Student: A lysine on a helix of the bacterial phosphocarrier protein HPr sits among both charged and hydrophobic side chains of this antibody Fv.

The target, HPr, is: MKQFTYTITDPVGIHARPAGVLAKQAKALDSTVTIAKADGKSAAATKLMALMGLGIKQGDTVTVTVEGGNEETNAAAMEKFFKDNL

The starting antibody is: VH: EVQLVESGGGLVQPGGSLRLSCAASGFTFSNFEMNWVRQAPGKGLEWVGEILTKVQSYTTHYAESVKGRFTISRDDSKNSLYLQMNSLKTEDTAVYYCARWDLGEIGGKVILGGLDPWGQGTTVTVSS VL: DIVMTQTPLSLSVTPGQPASISCKSSQSLLYGENEAFLNWVLQKPGQSPQRLIYEMSKRGSGVPDRFSGSGSGTDFTLKISRVEAEDVGVYYCMQSKKLITFGQGTKLEIK

This is the structural model for those sequences.
Amino acid sequence: MKQFTYTITDPVGIHARPAGVLAKQAKALDSTVTIAKADGKSAAATKLMALMGLGIKQGDTVTVTVEGGNEETNAAAMEKFFKDNL
Amino acid sequence: EVQLVESGGGLVQPGGSLRLSCAASGFTFSNFEMNWVRQAPGKGLEWVGEILTKVQSYTTHYAESVKGRFTISRDDSKNSLYLQMNSLKTEDTAVYYCARWDLGEIGGKVILGGLDPWGQGTTVTVSS
Amino acid sequence: DIVMTQTPLSLSVTPGQPASISCKSSQSLLYGENEAFLNWVLQKPGQSPQRLIYEMSKRGSGVPDRFSGSGSGTDFTLKISRVEAEDVGVYYCMQSKKLITFGQGTKLEIK
Repeated sequence: MKQFTYTITDPVGIHARPAGVLAKQAKALDSTVTIAKADGKSAAATKLMALMGLGIKQGDTVTVTVEGGNEETNAAAMEKFFKDNL
Repeated sequence: EVQLVESGGGLVQPGGSLRLSCAASGFTFSNFEMNWVRQAPGKGLEWVGEILTKVQSYTTHYAESVKGRFTISRDDSKNSLYLQMNSLKTEDTAVYYCARWDLGEIGGKVILGGLDPWGQGTTVTVSS
Repeated sequence: DIVMTQTPLSLSVTPGQPASISCKSSQSLLYGENEAFLNWVLQKPGQSPQRLIYEMSKRGSGVPDRFSGSGSGTDFTLKISRVEAEDVGVYYCMQSKKLITFGQGTKLEIK
């Protein structure tokens, strides 16, 4: 299991556009990617509607968990995605 | 049939107010982020703003040119999107379109479909 | 805001000939190998805008295969392999990475 935290900088947060891209990228990985809020609510990154339903906004800190497969490579790719797009 | 129909355009004096409506049908309106886009006579398209869904707390964002003067709202029980325009200026004269941000999933693939559909537009004329 | 710059602003094409429209963004829009936060919109004379291309290269429903989109990070191209009379109108590129912005539009005419 690999895990990182990220504080959202996108002024709109995790809305349909970045949520859709995140879901696409997570479906391509051989790892399970989970996005969790500080309050413990979470969604699989592959589940677009559940992900948007978390209501993640600018300034929120999320925990991203990457399990299985090529965890180290995939966690690095996910962290880069967040930095580049969120 | 997925459809958007704008209404409420008209002639108004500078400093006046006007409220536009957009009626949605043929899709689950409450699942989709919605947008307003305008087009001044003989000019290109200008994004006005957006309103997100209920799970995103109906968060709104606006182009700088309208911020503080325009307010976007929605009523999911009526499948309706609204644009309240206050302190109107002559440069707000335009055709106003509503458009859906098309987000979906087909065959397990996520589709980031852009703005689709668009309504037919409603004309706002701000003139002395 | 991400600035979108289209060239040319107008073009006249003989029917049956190819056409090419460029769009340049002030920031990278690429999010996948052949996917970007880039759309093309067509507004035919007297009509509402309509979706043409989404995700940089994918055609909207009912869009003929003579239309294709391509690009790299900040440079995007819409191509029409053989222009037909029904293709007249104004073509806009649009980015959706941040708050939506449009290019200035390219007017396509038949000569």

How does it hold that lysine?

Tutor: Target Lys24 forms salt bridges with light Glu35 and light Glu55, while heavy Val110 and heavy Leu112 lie against it. All structures and binding outcomes here are computed, not measured, and may be mistaken. Antibody residues are marked heavy or light and numbered sequentially along each chain; unmarked residues are the target's.

Student: What do heavy Leu103Val and Gly104Glu do together in CDR-H3?

Tutor: They are predicted to strengthen binding, so this mutant becomes the parent sequence, the basis for further comparison. Valine keeps leucine's contacts with Ala16 and Leu48 but loses Met52, and the glutamate only grazes Leu48. These contacts don't explain the gain.

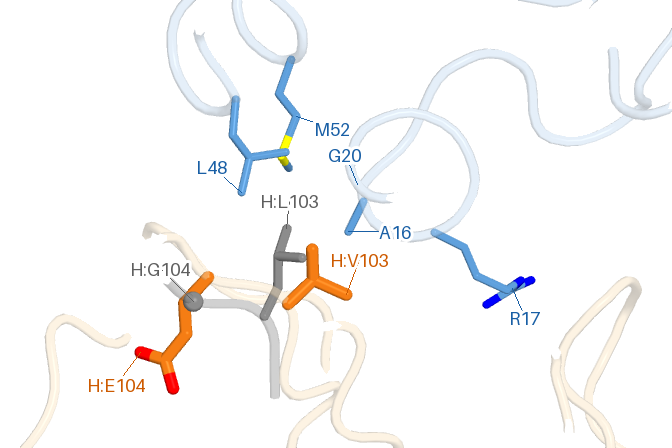
Heavy Leu103Val and Gly104Glu, old side chains gray and new orange, with target Ala16, Leu48 and Met52 in blue. Here and below, any dashes link polar atoms that lie close in one sampled model; only those that persist from model to model count as bonds in the text.

Student: And heavy Val110His, in the same loop?

Tutor: It scores below the parent sequence. Valine rests against Gly20, Lys24 and Lys27, with a backbone hydrogen bond to Lys24. Histidine meets Ala23 and Leu48 instead, perhaps because its ring cannot sit so close to the helix.

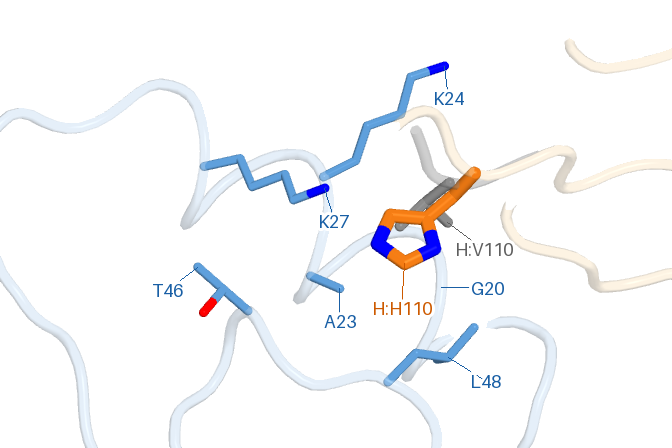
Heavy Val110His with target Gly20, Ala23, Lys24, Lys27 and Leu48.

Student: What about shortening the nearby acid, with heavy Glu105Asp?

Tutor: Predicted binding is about the same, so glutamate stays. Either acid forms a salt bridge with Lys27, which suggests some tolerance in reach.

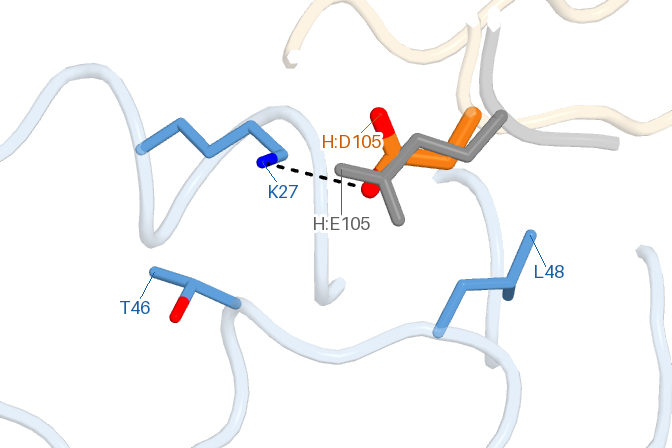
Heavy Glu105Asp with target Lys27, Thr46 and Leu48.

Student: How does heavy Val103Gly fare with light Lys58Gln, in CDR-L2?

Tutor: The pair comes out far behind in the prediction, with no reliable bound arrangement. Glycine removes the side chain that meets Ala16 and Leu48, while glutamine removes a positive charge near Lys24. Lost packing seems the likelier cause, but neither replacement is tested alone.

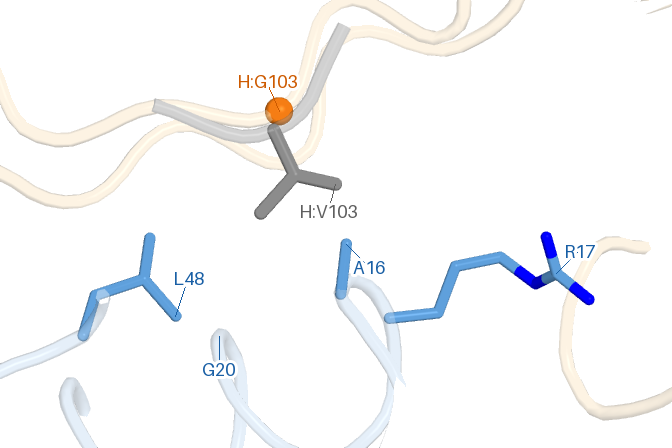
Heavy Val103Gly with target Ala16 and Leu48.

Student: What happens with heavy Leu112Glu, in CDR-H3?

Tutor: Predicted binding is weaker. Leucine covers Gly20, Val21 and Lys24, whereas glutamate only brushes Lys24. Heavy Val110 also loses its hydrogen bond, and heavy Glu105 leaves Lys27 for Lys47 and Leu48. A charge probably suits this largely nonpolar patch poorly.

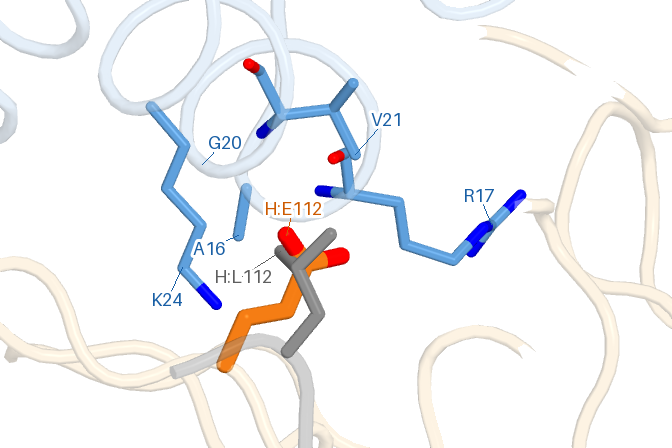
Heavy Leu112Glu with target Gly20, Val21 and Lys24.

Student: And heavy Gln56Asn in CDR-H2, with light Tyr31Phe in CDR-L1?

Tutor: This mutant is predicted to bind better, and both replacements carry forward. Asparagine lies against His15, where glutamine hydrogen-bonds to the Ile14 backbone. Phenylalanine keeps tyrosine's Val21 contact and backbone hydrogen bond to Gln25, and adds packing against Lys24. Either replacement could supply the gain.

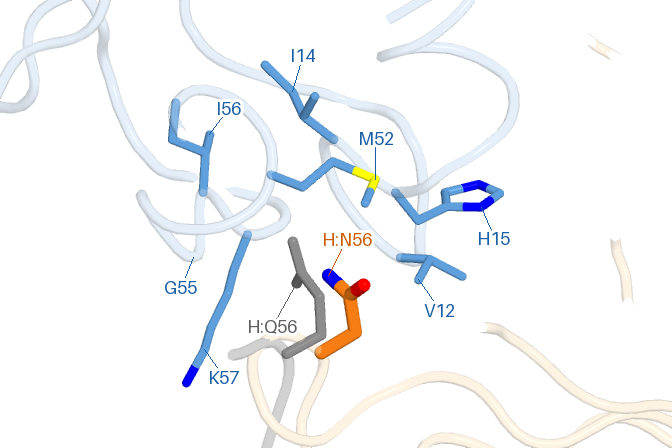
Heavy Gln56Asn with target Val12, Ile14 and His15.

Student: What does light Phe37Tyr do, also in CDR-L1?

Tutor: It is predicted to weaken binding. Tyrosine keeps Val21 and hydrogen-bonds to Asn85, but loses phenylalanine's contact with Arg17. That loss may outweigh both the new bond and the contacts heavy Glu33 gains with His15.

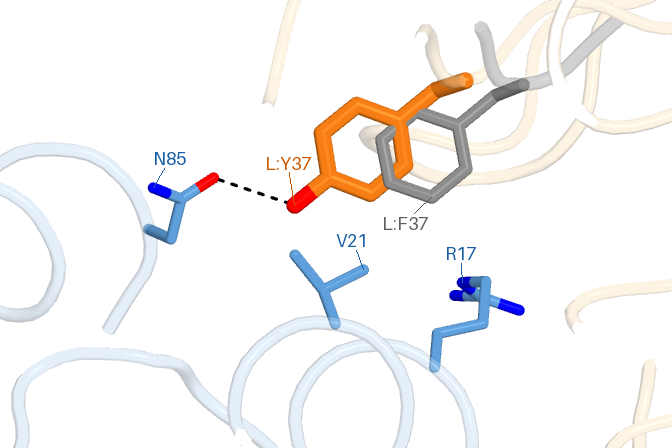
Light Phe37Tyr with target Arg17, Val21 and Asn85.

Student: How about heavy Thr53Ile, in CDR-H2?

Tutor: It scores above the parent sequence and is kept. Threonine has no lasting target contact, while isoleucine reaches Met52. A larger, nonpolar side chain plausibly makes a better partner for methionine.

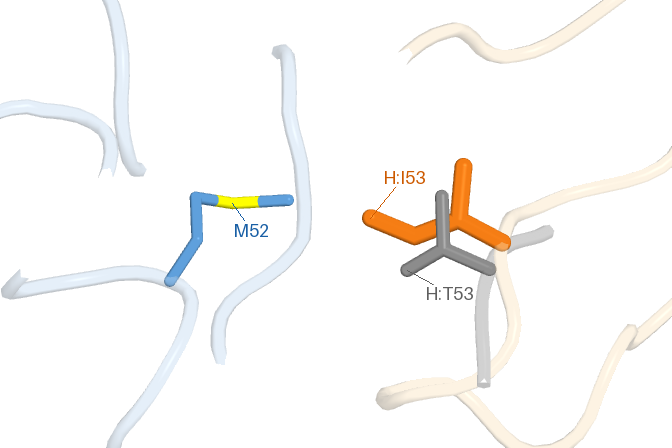
Heavy Thr53Ile with target Met52.

Student: Suppose heavy Glu33Trp, in CDR-H1, comes with heavy Glu105Thr?

Tutor: Predicted binding is much weaker, and the modelled complex is too uncertain to read. In the parent sequence, heavy Glu33 hydrogen-bonds to the Ala16 backbone and heavy Glu105 pairs with Lys27. Losing either acid, or adding tryptophan's bulk, could be responsible.

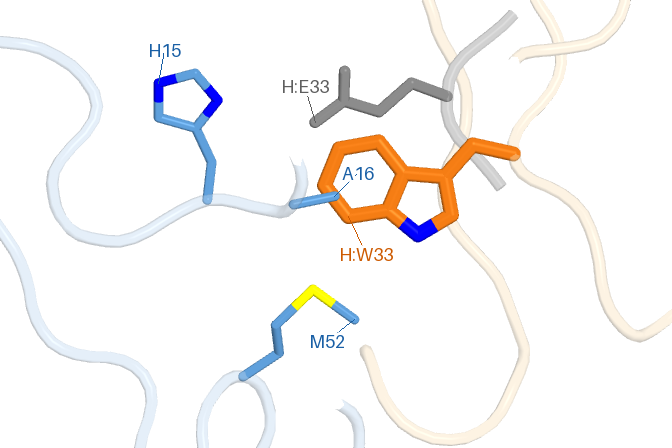
Heavy Glu33Trp with target His15, Ala16 and Met52.

Student: And heavy Asn31Gln, in CDR-H1, with light Phe37Glu?

Tutor: That mutant is predicted to bind worse. Glutamine loses asparagine's contact with Met49, and glutamate keeps Val21 but not Arg17. Other contacts shift, including a salt bridge gained between heavy Glu50 and Arg17. The lost ring contact echoes light Phe37Tyr, though either replacement may contribute here.

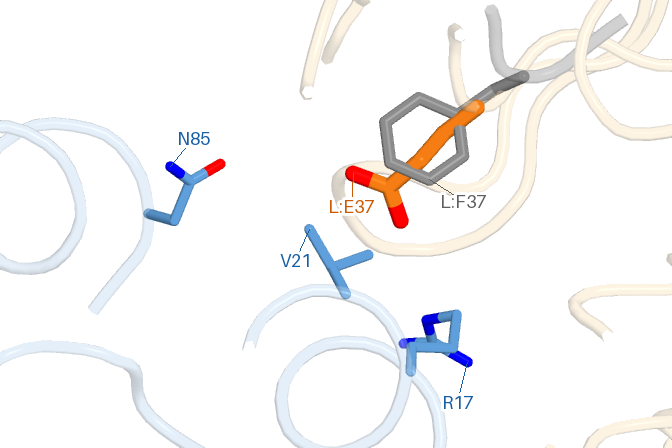
Light Phe37Glu with target Arg17, Val21 and Asn85.

Student: What about light Glu55Asp, in CDR-L2?

Tutor: It comes out behind in the prediction. The salt bridge to Lys24 survives, but light Phe31 loses its Lys24 contact and light Lys97 its backbone hydrogen bond to Arg17. The shorter acid may shift the fit, though other contacts form and the cause is unclear.

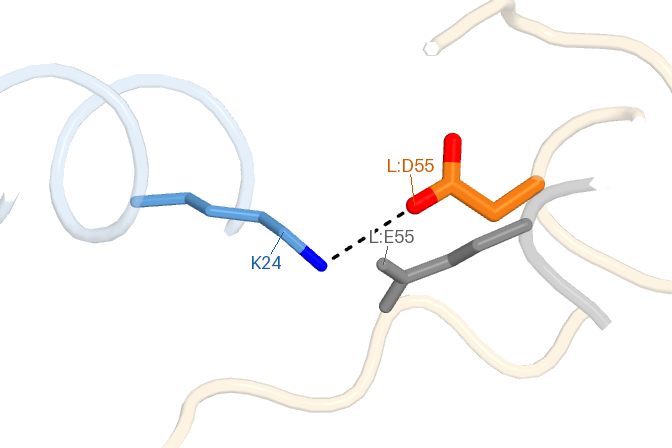
Light Glu55Asp with target Lys24.

Student: How does heavy Trp101Leu fare, in CDR-H3?

Tutor: Predicted binding is stronger, and leucine joins the parent sequence. Tryptophan by now only skims Ala16, whereas leucine settles against Arg17. Heavy Glu50 gains a salt bridge to that arginine as light Lys97 loses its bond to it. The smaller side chain may let Arg17 sit more favorably.

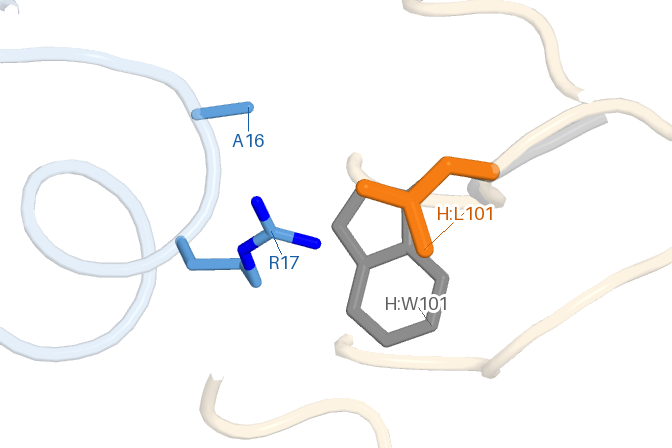
Heavy Trp101Leu with target Ala16 and Arg17.

Student: And heavy Gly108Arg, further along that loop?

Tutor: It scores about level with the parent sequence, so glycine stays. Glycine's backbone hydrogen bond to Lys27 gives way to a glancing contact, suggesting that this bond contributes little.

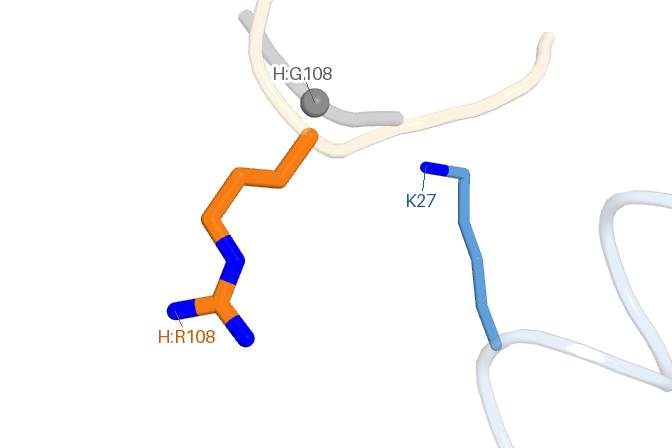
Heavy Gly108Arg with target Lys27.

Student: What does heavy Leu112Asp do?

Tutor: It is predicted to weaken binding greatly. Leucine's packing against Gly20, Val21 and Lys24 dwindles to faint contact with the latter two. Light Phe37 also loses Arg17, though light Ser96 gains a backbone hydrogen bond there. Like glutamate, aspartate probably misplaces a charge, and it covers even less surface.

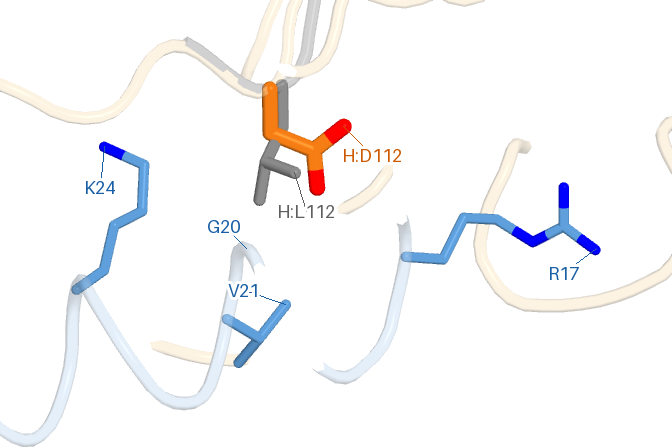
Heavy Leu112Asp with target Arg17, Gly20, Val21 and Lys24.

Student: How about heavy Leu52Glu with heavy Ile53Val, in CDR-H2?

Tutor: Together they score below the parent sequence. Glutamate still meets Val12, as leucine does, but valine hardly reaches Met52. The cost could come from a charge beside nonpolar Val12, reduced methionine packing, or both.

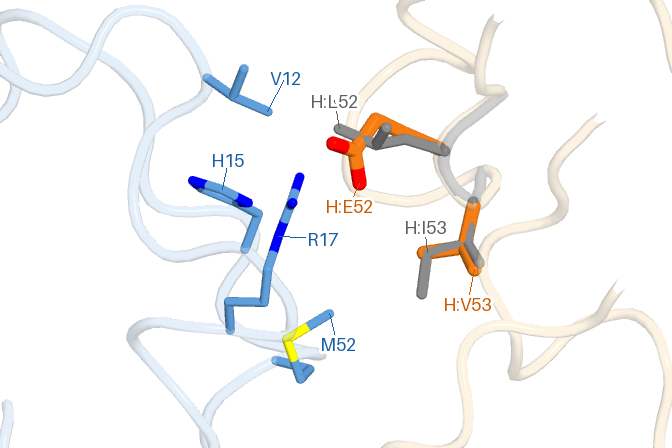
Heavy Leu52Glu and Ile53Val with target Val12 and Met52.

Student: What happens with heavy Leu112Trp?

Tutor: This mutant is predicted to bind far worse. Tryptophan lies against Arg17 and Gly20, giving up Val21 and Lys24. Heavy Leu101 loses Arg17, and heavy Val110 loses its Ala23 contact and its hydrogen bond to Lys24. The ring probably crowds its neighbors, so size seems to matter alongside hydrophobicity.

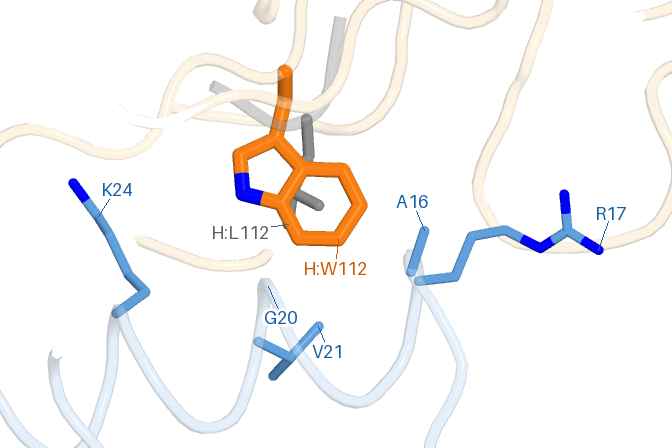
Heavy Leu112Trp with target Arg17, Gly20, Val21 and Lys24.

Student: And heavy Gly108Asp with heavy Lys109Glu, in CDR-H3?

Tutor: Predicted binding is essentially unchanged, and neither is kept. Aspartate preserves the backbone hydrogen bond to Lys27, and heavy position 109 has no persistent target contact with either charge. Heavy Val110 loses Ala23 without evident cost.

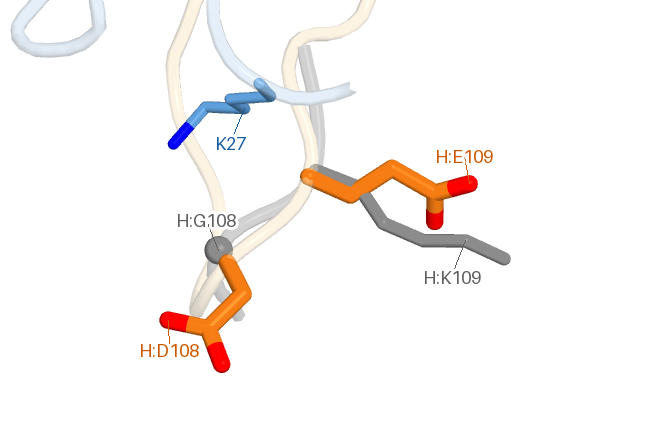
Heavy Gly108Asp and Lys109Glu with target Lys27.

Student: Which design comes out best overall?

Tutor: The one carrying heavy Thr53Ile, Gln56Asn, Trp101Leu, Leu103Val and Gly104Glu, plus light Tyr31Phe. It is predicted to bind far better than the start, and its interface is modelled with confidence.

Its sequence is: VH: EVQLVESGGGLVQPGGSLRLSCAASGFTFSNFEMNWVRQAPGKGLEWVGEILIKVNSYTTHYAESVKGRFTISRDDSKNSLYLQMNSLKTEDTAVYYCARLDVEEIGGKVILGGLDPWGQGTTVTVSS VL: DIVMTQTPLSLSVTPGQPASISCKSSQSLLFGENEAFLNWVLQKPGQSPQRLIYEMSKRGSGVPDRFSGSGSGTDFTLKISRVEAEDVGVYYCMQSKKLITFGQGTKLEIK

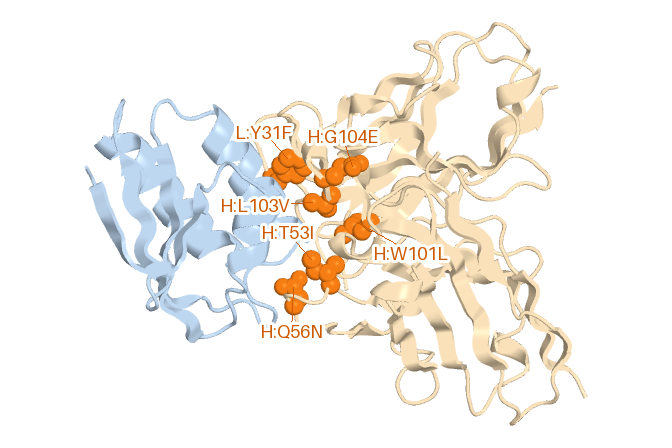
The whole final complex, target pale blue and antibody pale orange, with side chains that differ from the start as orange spheres.

Student: So what does this target want from a binder?

Tutor: The predictions favor medium-sized nonpolar side chains along the helix from Ala16 to Lys27: heavy Leu101 on Arg17, heavy Val110 over Gly20 and Lys24, and heavy Leu112 over Gly20, Val21 and Lys24. They also favor the plain ring of light Phe37 against Arg17 and Val21, and heavy Ile53 against Met52. Heavy Val103, heavy Asn56 and light Phe31 add to the interface, though each arrives in a pair and cannot be credited alone.

Around that core, the best model pairs acids with the target's positive charges: heavy Glu50 with Arg17, light Glu35 and Glu55 with Lys24, and heavy Glu105 with Lys27. Glutamate is preferred at light 55, while either acid serves at heavy 105, and heavy 108 and 109 tolerate the charges tried.

The predictions disfavor acids or tryptophan at heavy 112, histidine at heavy 110 and tyrosine at light 37. Paired replacements also cast doubt on glycine at heavy 103, tryptophan at heavy 33, and glutamate at heavy 52 or light 37.